The target is a co-chaperone DjlA N-terminal domain-containing protein from Alteromonadaceae.

Target sequence: MAELHRLDTRQHQLHNEALIKLTVLLYQIDGKVTLTEQDYFDELLQEMSWHSGISKEAYVNDAIHQAREAIDSVAAPEFVRSLSDELNIDAARSLEVAMAITKVDGVRSEKEVELLALLANRVLARGLVA

Starting antibody Fv, with heavy and light chains each numbered sequentially: VH: EVHLVESGGALVKPGGSLKLSCAASGFAFSLSGMSWVRQTPDKRLEWVATITSIGGDTYYPDSVKGQFTISRDNAKNTLYLQMSSLKSEDTAMYYCSILRRRGKSYWGQGTSVTVSS VL: DVLMTQTPLSLPVSLGDQASISCKSSQSLLDVLGKYRLEWYLQKPGQSPKLLVYKASNRASGVPDRFSGSGSGTDFTLKISRVEAEDLGTYYCFQTLNDNLAFGGGTKLEIK

Predicted starting complex, target first:
């Protein structure tokens, strides 16, 4: 029972880390980050409990850098695939966050639609099957 | 505890330039969008600039676009506002602010800019 | 640009009165997630502004429940059910729908 409680906390932490990487990728894929996207990111971070020796600030800064490198090297799909296990800890939440973030400014770009399709149809497929 | 301290306000002549600074502490500055808001002598509040955290993208109202430039130095936890071609209507108290953060806003005490002959 | 119009410009009250402040926008403040991007701020004399309400109806942390925000579309209202001395000051609405943020002109709440 103590081991299961510790695993639940660790699973939540791994999921939050993956959500951070996913969100900063999606915000950067289309170029400019809008004021509304900034607002939703701040709200998302505020809601996350953080149980790591690496500060939330340090993790986010590194995630922004890694996501930009993936975008610049045309490897955004591979970046999303690399998060599969951690995103599937709560696949419904992962999709909900991705949908909300890409929806915030009204019109999703072609790149965002492609990444959402990859996410829903491939990366999260096992976690979304009821 | 969030602290925002503005500096650099001065009396300047029309057509002059001025650079304001805001020293920030007590929060993850590099993760926060930051804004400048001014309050004119008639007590109206006017948003004048915002810079995002993730992309470093900048936004301005038409009234100051091309005249003001917001920038940040995350290594120094400092926000800047470069003002040029100053006019009498730019006379105001200038606040550094985190306008929107989930149920709270944070403002400095302001720094006064007066544009007069 | 989204224009924000506040009425009245000055609202004289007696302590204990109900107060109502109106804010109208030139276009709908509804975002694509179904939230109204409208905030209310109070600036007390000698202080910087403080957030009272966000997303039209959510009270900010530490704000008394005598403050309530409501409205939809282009028409928003801040109500104070029973005015206290600490509520005196200038109230501003603020729209955050787009990348061109805007304050209303302000409403001064003062004693008759």
């Amino acid at each position: 029972m103590a081991e299961l409680h510790r695993l639940d906390t660790r699973q939540h932490q791994l999921h939050n880390e993956a959500l951070i990487k996913l969100t900063v990728l999606l915000y950067q894929i289309d170029g400019k980050v809008t004021l509304t996207e900034q607002d939703y990111f701040d709200e998302l971070l505020q809601e996350m409990s953080w149980h790591s020796g690496i500060s939330k600030e340090a993790y986010v800064n590194d995630a922004i850098h890694q996501a930009r490198e993936a975008i610049d090297s045309v490897a955004a799909p591979e970046f999303v695939r690399s998060l599969s296990d951690e995103l599937n800890i709560d696949a419904a939440r992962s999709l909900e966050v991705a949908m909300a973030i890409t929806k915030v400014d009204g019109v999703r770009s072609e790149k965002e639609v492609e990444l959402l399709a990859l996410l829903a149809n491939r990366v999260l497929a096992r976690g979304l099957v009821a | 505890e969030v602290h925002l301290v503005e500096s650099g306000g001065a009396l300047v002549k029309p057509g002059g330039s001025l650079k304001l600074s805001c020293a920030a502490s007590g929060f993850a500055f590099s993760l926060s969008g930051m804004s400048w808001v001014r309050q004119t002598p008639d007590k109206r509040l006017e948003w004048v600039a915002t810079i995002t955290s993730i992309g470093g993208d900048t936004y301005y109202p038409d009234s100051v676009k091309g005249q003001f430039t917001i920038s940040r130095d995350n290594a120094k936890n400092t926000l800047y506002l470069q003002m040029s071609s100053l006019k009498s209507e730019d006379t105001a108290m200038y606040y550094c602010s985190i306008l929107r953060r989930r149920g709270k806003s944070y403002w400095g005490q302001g720094t006064s800019v007066t544009v007069s002959s | 640009d989204v224009l924000m119009t506040q009425t009245p410009l000055s609202l004289p009250v007696s302590l204990g009165d109900q107060a109502s402040i109106s804010c109208k926008s030139s276009q709908s403040l509804l975002d694509v997630l179904g939230k109204y991007r409208l905030e209310w701020y109070l600036q007390k004399p000698g202080q910087s502004p403080k957030l009272l309400v966000y997303k039209a109806s959510n009270r900010a942390s530490g704000v008394p429940d005598r403050f309530s925000g409501s409205g939809s579309g282009t028409d928003f209202t801040l109500k104070i059910s029973r005015v206290e001395a600490e509520d005196l000051g200038t109230y501003y609405c603020f729209q955050t729908l787009n990348d061109n943020l805007a304050f209303g002109g302000g409403t001064k709440l003062e004693i008759k």

None of these binders has been made or tested; all structures and binding effects are predictions.

## Variant 1

Q: Light V32 rests against target K103 and V104. Should I prioritize light V32Q when choosing which binders to make?

A: There is no particular reason to; predicted binding is about unchanged. Glutamine keeps both contacts and reaches target G106, to no apparent benefit. The starting design remains the template, the best design so far.

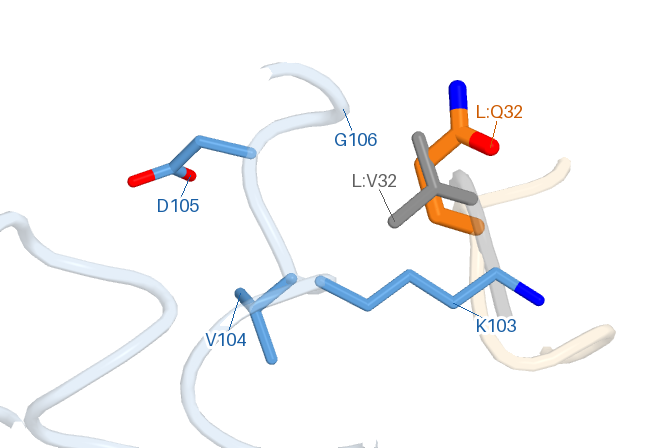
Light V32Q beside target K103, V104 and G106, with the old side chain gray, the new one orange and target residues blue. Throughout, dashed lines are the polar contacts of just the one model drawn; the text counts only contacts that most of the models share.

## Variant 2

Q: Heavy T52 grazes target V33, T34, L35 and Q38. Is heavy T52Y predicted to be a stronger or weaker binder than the template?

A: Weaker, so threonine stays. Tyrosine meets target L35 and Q38 and hydrogen-bonds to D39, but heavy S53 loses its hydrogen bonds to target Q38, and heavy S30 its bond to target N61. The large ring probably displaces its neighbours.

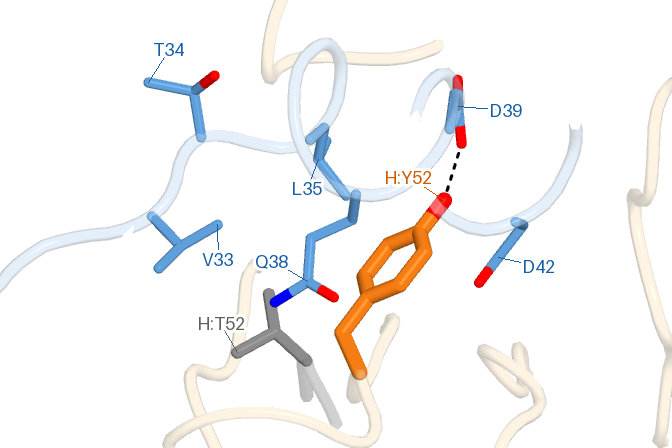
Heavy T52Y among target L35, Q38 and D39.

## Variant 3

Q: Light D99 lies against target L35 and hydrogen-bonds to its backbone. Is complex formation favoured or disfavoured by light D99N in the model?

A: Neither, and the template stands. Asparagine makes the same contacts, which suggests that they do not need a negative charge.

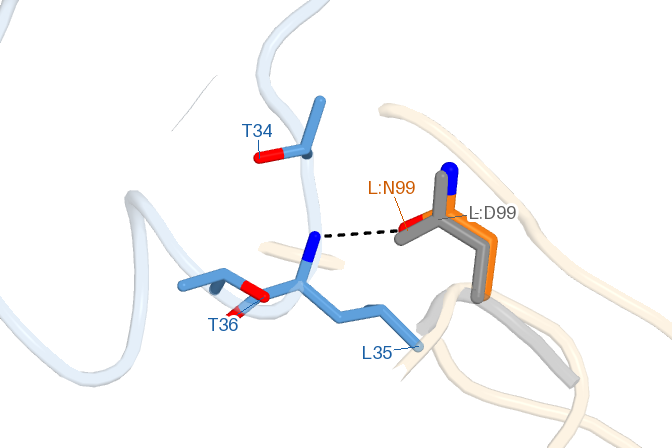
Light D99N near target T34, L35 and T36.

## Variant 4

Q: Light N98 only brushes target L35. Rank light N98W against the template: which is expected to bind more strongly?

A: The template, so the substitution is dropped. Tryptophan finds no stable contact with the target, and the contacts do not explain the decline.

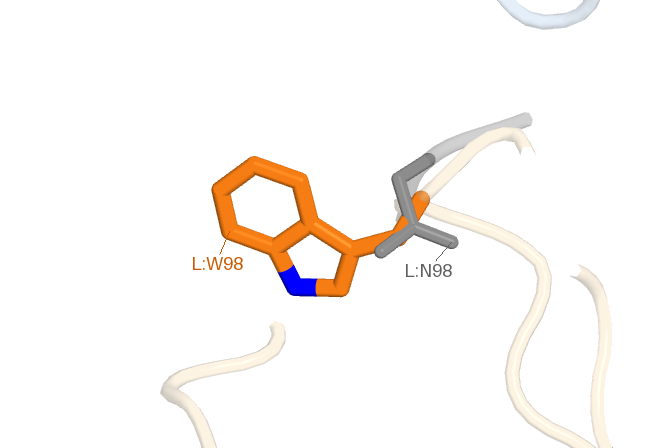
Light N98W, with no target residue near enough to draw.

## Variant 5

Q: Heavy I54 nestles among target Y27, Q28, V33, F41 and I64. Should I prioritize heavy I54L?

A: No, deprioritize it; predicted binding falls. Leucine retains only target Y27 and I64. The two side chains are the same size but branch at different carbons, so this largely hydrophobic pocket seems to select for shape.

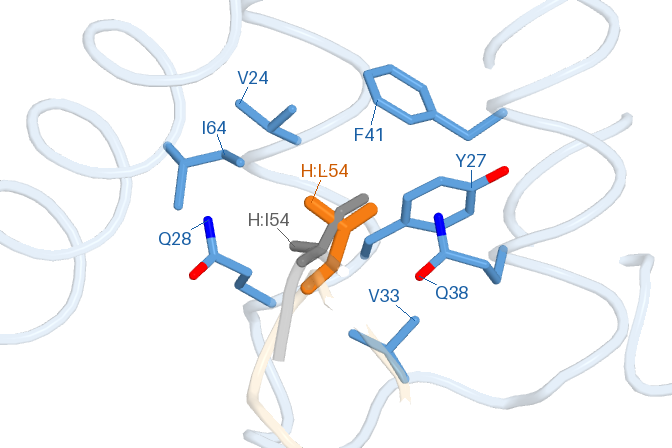
Heavy I54L among target Y27, Q28, V33, F41 and I64.

## Variant 6

Q: Light K35 makes glancing contact with target Y40. Is light K35V modelled as a stronger or weaker binder than the template?

A: Neither; it is about on par and is not adopted. Valine has no lasting target contact, so this position probably contributes little.

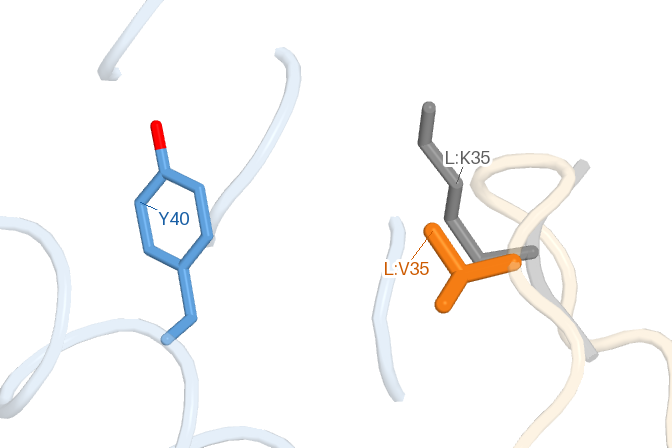
Light K35V near target Y40.

## Variant 7

Q: Light V32 still sits against target K103 and V104. Is predicted complex formation favoured or disfavoured by light V32G?

A: Favoured, and this variant becomes the template. Glycine forms a backbone-to-backbone hydrogen bond with target V104, although light D99 loses its hold on target L35. Glycine's small size and flexibility may allow an approach that neither valine nor glutamine permits.

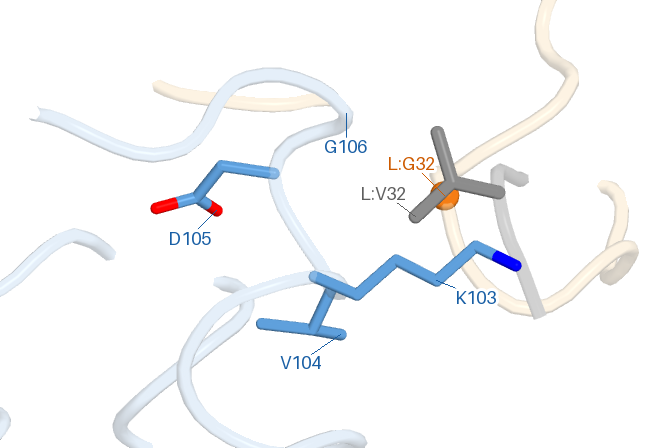
Light V32G beside target K103, V104, D105 and G106.

## Variant 8

Q: In the new template, light R37 forms a salt bridge with target D39. Rank light R37S against it: which has the stronger computed binding?

A: Neither; they look equivalent, and arginine stays. Serine makes no steady contact, while heavy I54 gains a backbone hydrogen bond to target Q38. Either the bridge is worth little or the new bond may offset it.

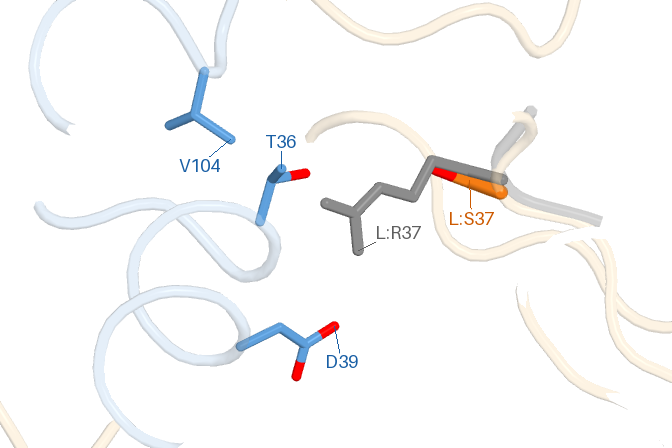
Light R37S near target T36, D39 and V104.

## Variant 9

Q: Heavy F29 grazes target E57, and heavy D57 touches target K32 and hydrogen-bonds to the V33 backbone. Light D99 brushes target T34 and L35, and light L101 leans on that same leucine. Should I prioritize heavy F29N + heavy D57G + light D99P + light L101M?

A: No; predicted binding falls. Methionine keeps target L35, but asparagine and proline make no stable contact, and glycine only skims V33. Heavy Y59 also loses target K32, while heavy L31 gains a backbone hydrogen bond to target Q38. A looser hold on target K32 and V33 is a plausible cause, though no substitution is isolated.

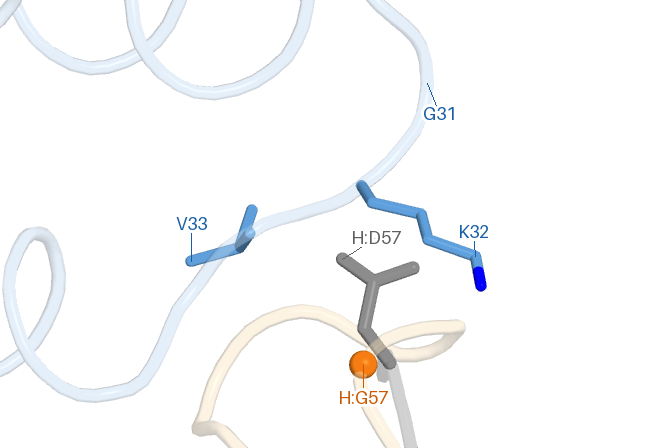
Heavy D57G beside target G31, K32 and V33.

## Variant 10

Q: Heavy L31 lies against target E57 and V60. Faint contacts link heavy T52 to target V33, T34, L35 and Q38, heavy T58 to target K32, and light D31 to target T36 and V104. Is heavy L31F + heavy T52N + heavy T58I + light D31N a stronger or weaker predicted binder than the template?

A: Far weaker, and it is discarded. The variant cannot be placed reliably on the target, so there are no contacts to interpret and no single substitution to blame.

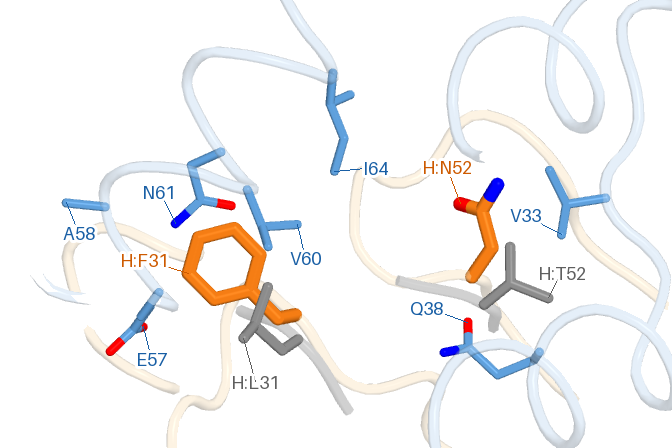
Heavy L31F + heavy T52N, laid onto the template's pose, near target V33, Q38, E57 and V60.

## Variant 11

Q: Heavy G55 scarcely reaches target Q28. Does the model favour or disfavour complex formation with heavy G55L?

A: It favours it, and the substitution joins the template. Leucine covers target Q28, K32 and V33, while heavy I54 gives up its contact with that glutamine. The gain likely comes from burying surface that glycine leaves open.

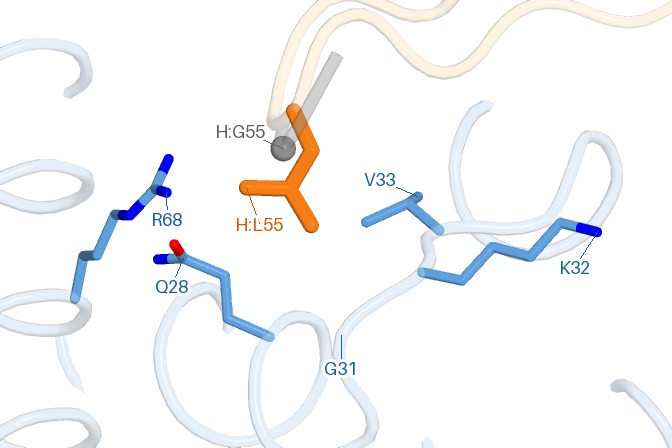
Heavy G55L among target Q28, G31, K32 and V33.

## Variant 12

Q: Light D31 just brushes target V104. Rank light D31Y against the template: which is predicted to bind more strongly?

A: The template. Tyrosine reaches target T36, and light D99 regains packing against target L35. However, light G32 loses its backbone bond to target V104, and light L33 loses target A100 and V104. The ring seems to push this loop out of position.

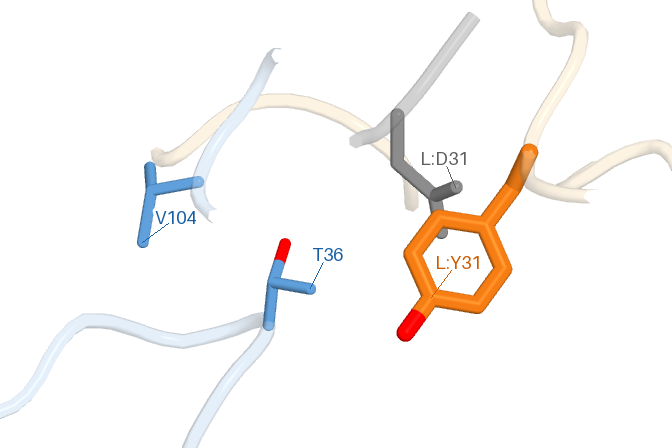
Light D31Y near target T36 and V104.

## Variant 13

Q: Heavy A28 touches target E57, and heavy L55 covers target Q28, K32 and V33. Light D31 grazes target V104, whose backbone bonds to light G32. Should I prioritize heavy A28S + heavy L55G + light D31N + light G32V?

A: No; predicted binding falls sharply. Serine still touches target E57, glycine and asparagine have no steady partners, and valine trades the backbone bond for contact with target K103. Heavy I54 loses target V33 and light L33 loses target V104, although light D99 settles against target L35. Undoing both earlier gains probably explains much of the drop, but the other substitutions may contribute.

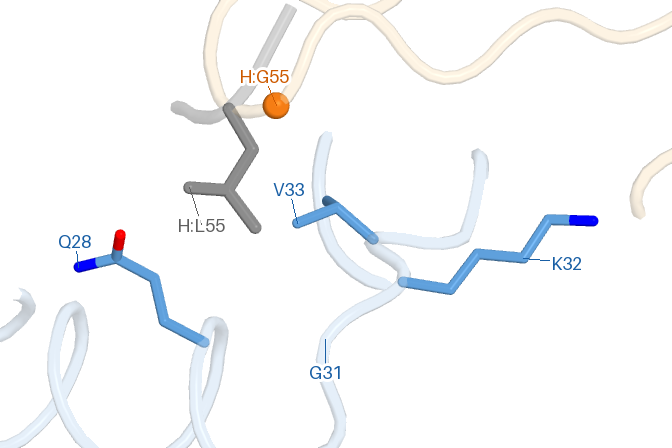
Heavy L55G beside target Q28, G31, K32 and V33.

## Variant 14

Q: Heavy A28 touches target E57, heavy G33 skims target Q38 and D42, and heavy R102 lies against target Q46. Light D99 hydrogen-bonds to the target L35 backbone. Is heavy A28S + heavy G33A + heavy R102A + light D99N expected to be a stronger or weaker binder than the template?

A: Stronger, and all four substitutions enter the template. Serine adds a hydrogen bond to target E57, and heavy A33 sets its methyl group against target Q38. Heavy A102 and light N99 preserve their predecessors' contacts. Since light D99N alone is neutral in variant 3, the benefit probably lies among the heavy substitutions, whose shares cannot be separated.

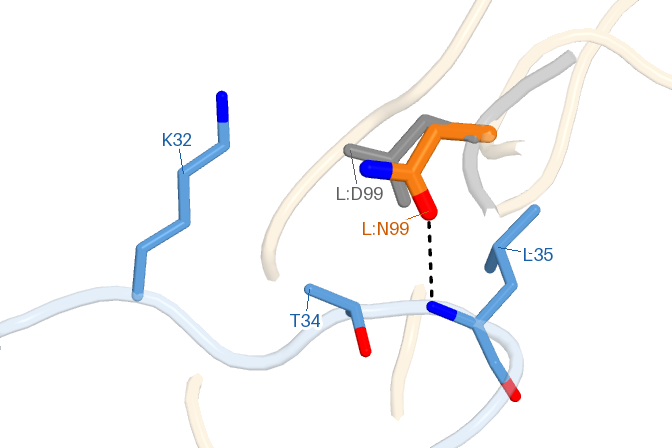
Light D99N near target K32, T34 and L35.

## Variant 15

Q: Heavy S28 hydrogen-bonds to target E57, and heavy L31 rests on target E57 and V60. Heavy D57 holds target K32 and the V33 backbone, and light N99 bonds to the target L35 backbone. Is modelled complex formation favoured or disfavoured by heavy S28R + heavy L31W + heavy D57S + light N99I?

A: Strongly disfavoured, so the template stands. Tryptophan adds target L45, and serine keeps the aspartate's contacts. But arginine touches target E57 without a hydrogen bond, and isoleucine only grazes T34. Heavy S30 loses its bond to target N61, while heavy T52 and Y59 lose target Q38 and K32, respectively. Added bulk and lost hydrogen bonds may both matter.

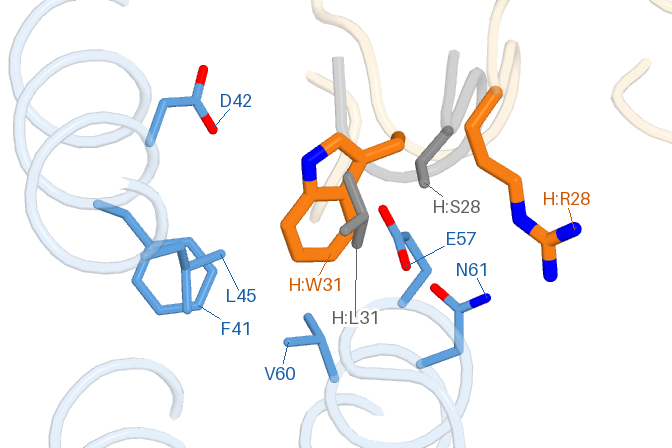
Heavy L31W + heavy S28R near target L45, E57, V60 and N61.

## Variant 16

Q: Heavy S30 hydrogen-bonds to target E57 and N61, and heavy L55 covers target Q28, G31, K32 and V33. Heavy D57 holds target K32 and the V33 backbone, and heavy A102 touches target Q46. Rank heavy S30K + heavy L55G + heavy D57H + heavy A102G against the template: which is predicted to bind more strongly?

A: The template. Lysine merely touches target N61, heavy G55 has no steady contact, and heavy G102 hardly reaches target Q46. Histidine lies against target K32 and V33 and bonds to the G31 and V33 backbones, while contacts elsewhere are both gained and lost. Losing the leucine and the serine's bonds probably outweighs the additions, though neither is isolated here.

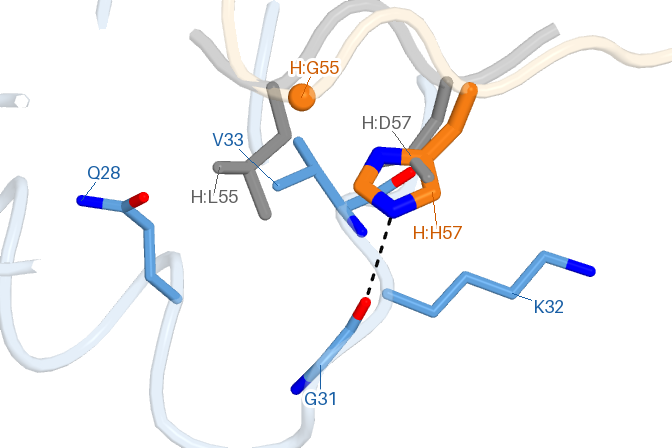
Heavy D57H + heavy L55G beside target Q28, G31, K32 and V33.

## What the predictions favour

Variant 14 is the best design, with a confidently modelled interface and far better predicted binding than the start. It carries heavy A28S + heavy G33A + heavy G55L + heavy R102A + light V32G + light D99N.

Final sequence: VH: EVHLVESGGALVKPGGSLKLSCAASGFSFSLSAMSWVRQTPDKRLEWVATITSILGDTYYPDSVKGQFTISRDNAKNTLYLQMSSLKSEDTAMYYCSILRRAGKSYWGQGTSVTVSS VL: DVLMTQTPLSLPVSLGDQASISCKSSQSLLDGLGKYRLEWYLQKPGQSPKLLVYKASNRASGVPDRFSGSGSGTDFTLKISRVEAEDLGTYYCFQTLNNNLAFGGGTKLEIK

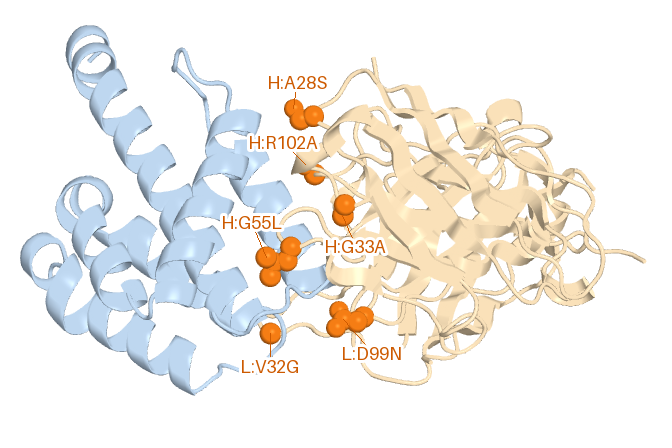
The final complex, with the target pale blue, the binder pale orange and side chains that differ from the start as orange spheres.

The predictions most clearly favour isoleucine at heavy 54 in the pocket of target Y27, V33, F41 and I64, leucine at heavy 55 covering the adjacent surface, and glycine at light 32 bonding to the target V104 backbone. Small residues at heavy 28, 33 and 102 are supported only as a group.

Around these, short polar side chains supply hydrogen bonds: heavy S30 to target E57 and N61, heavy S53 to target Q38, and heavy D57 to the target V33 backbone. Heavy Y59 and light L101 pack around target L35, light L33 meets target Y40 and V104, and positively charged heavy R100 and light K55 face the acidic patch of target D39 and E43. Their roles are read from modelled contacts rather than single substitutions.

Light 99 accepts aspartate or asparagine, light 35 tolerates valine, and light 37 tolerates serine. The predictions disfavour leucine at heavy 54, glycine at heavy 55, tyrosine at heavy 52 or light 31, and tryptophan at light 98. More broadly, they argue against bulk that gains a contact at the expense of neighbouring hydrogen bonds.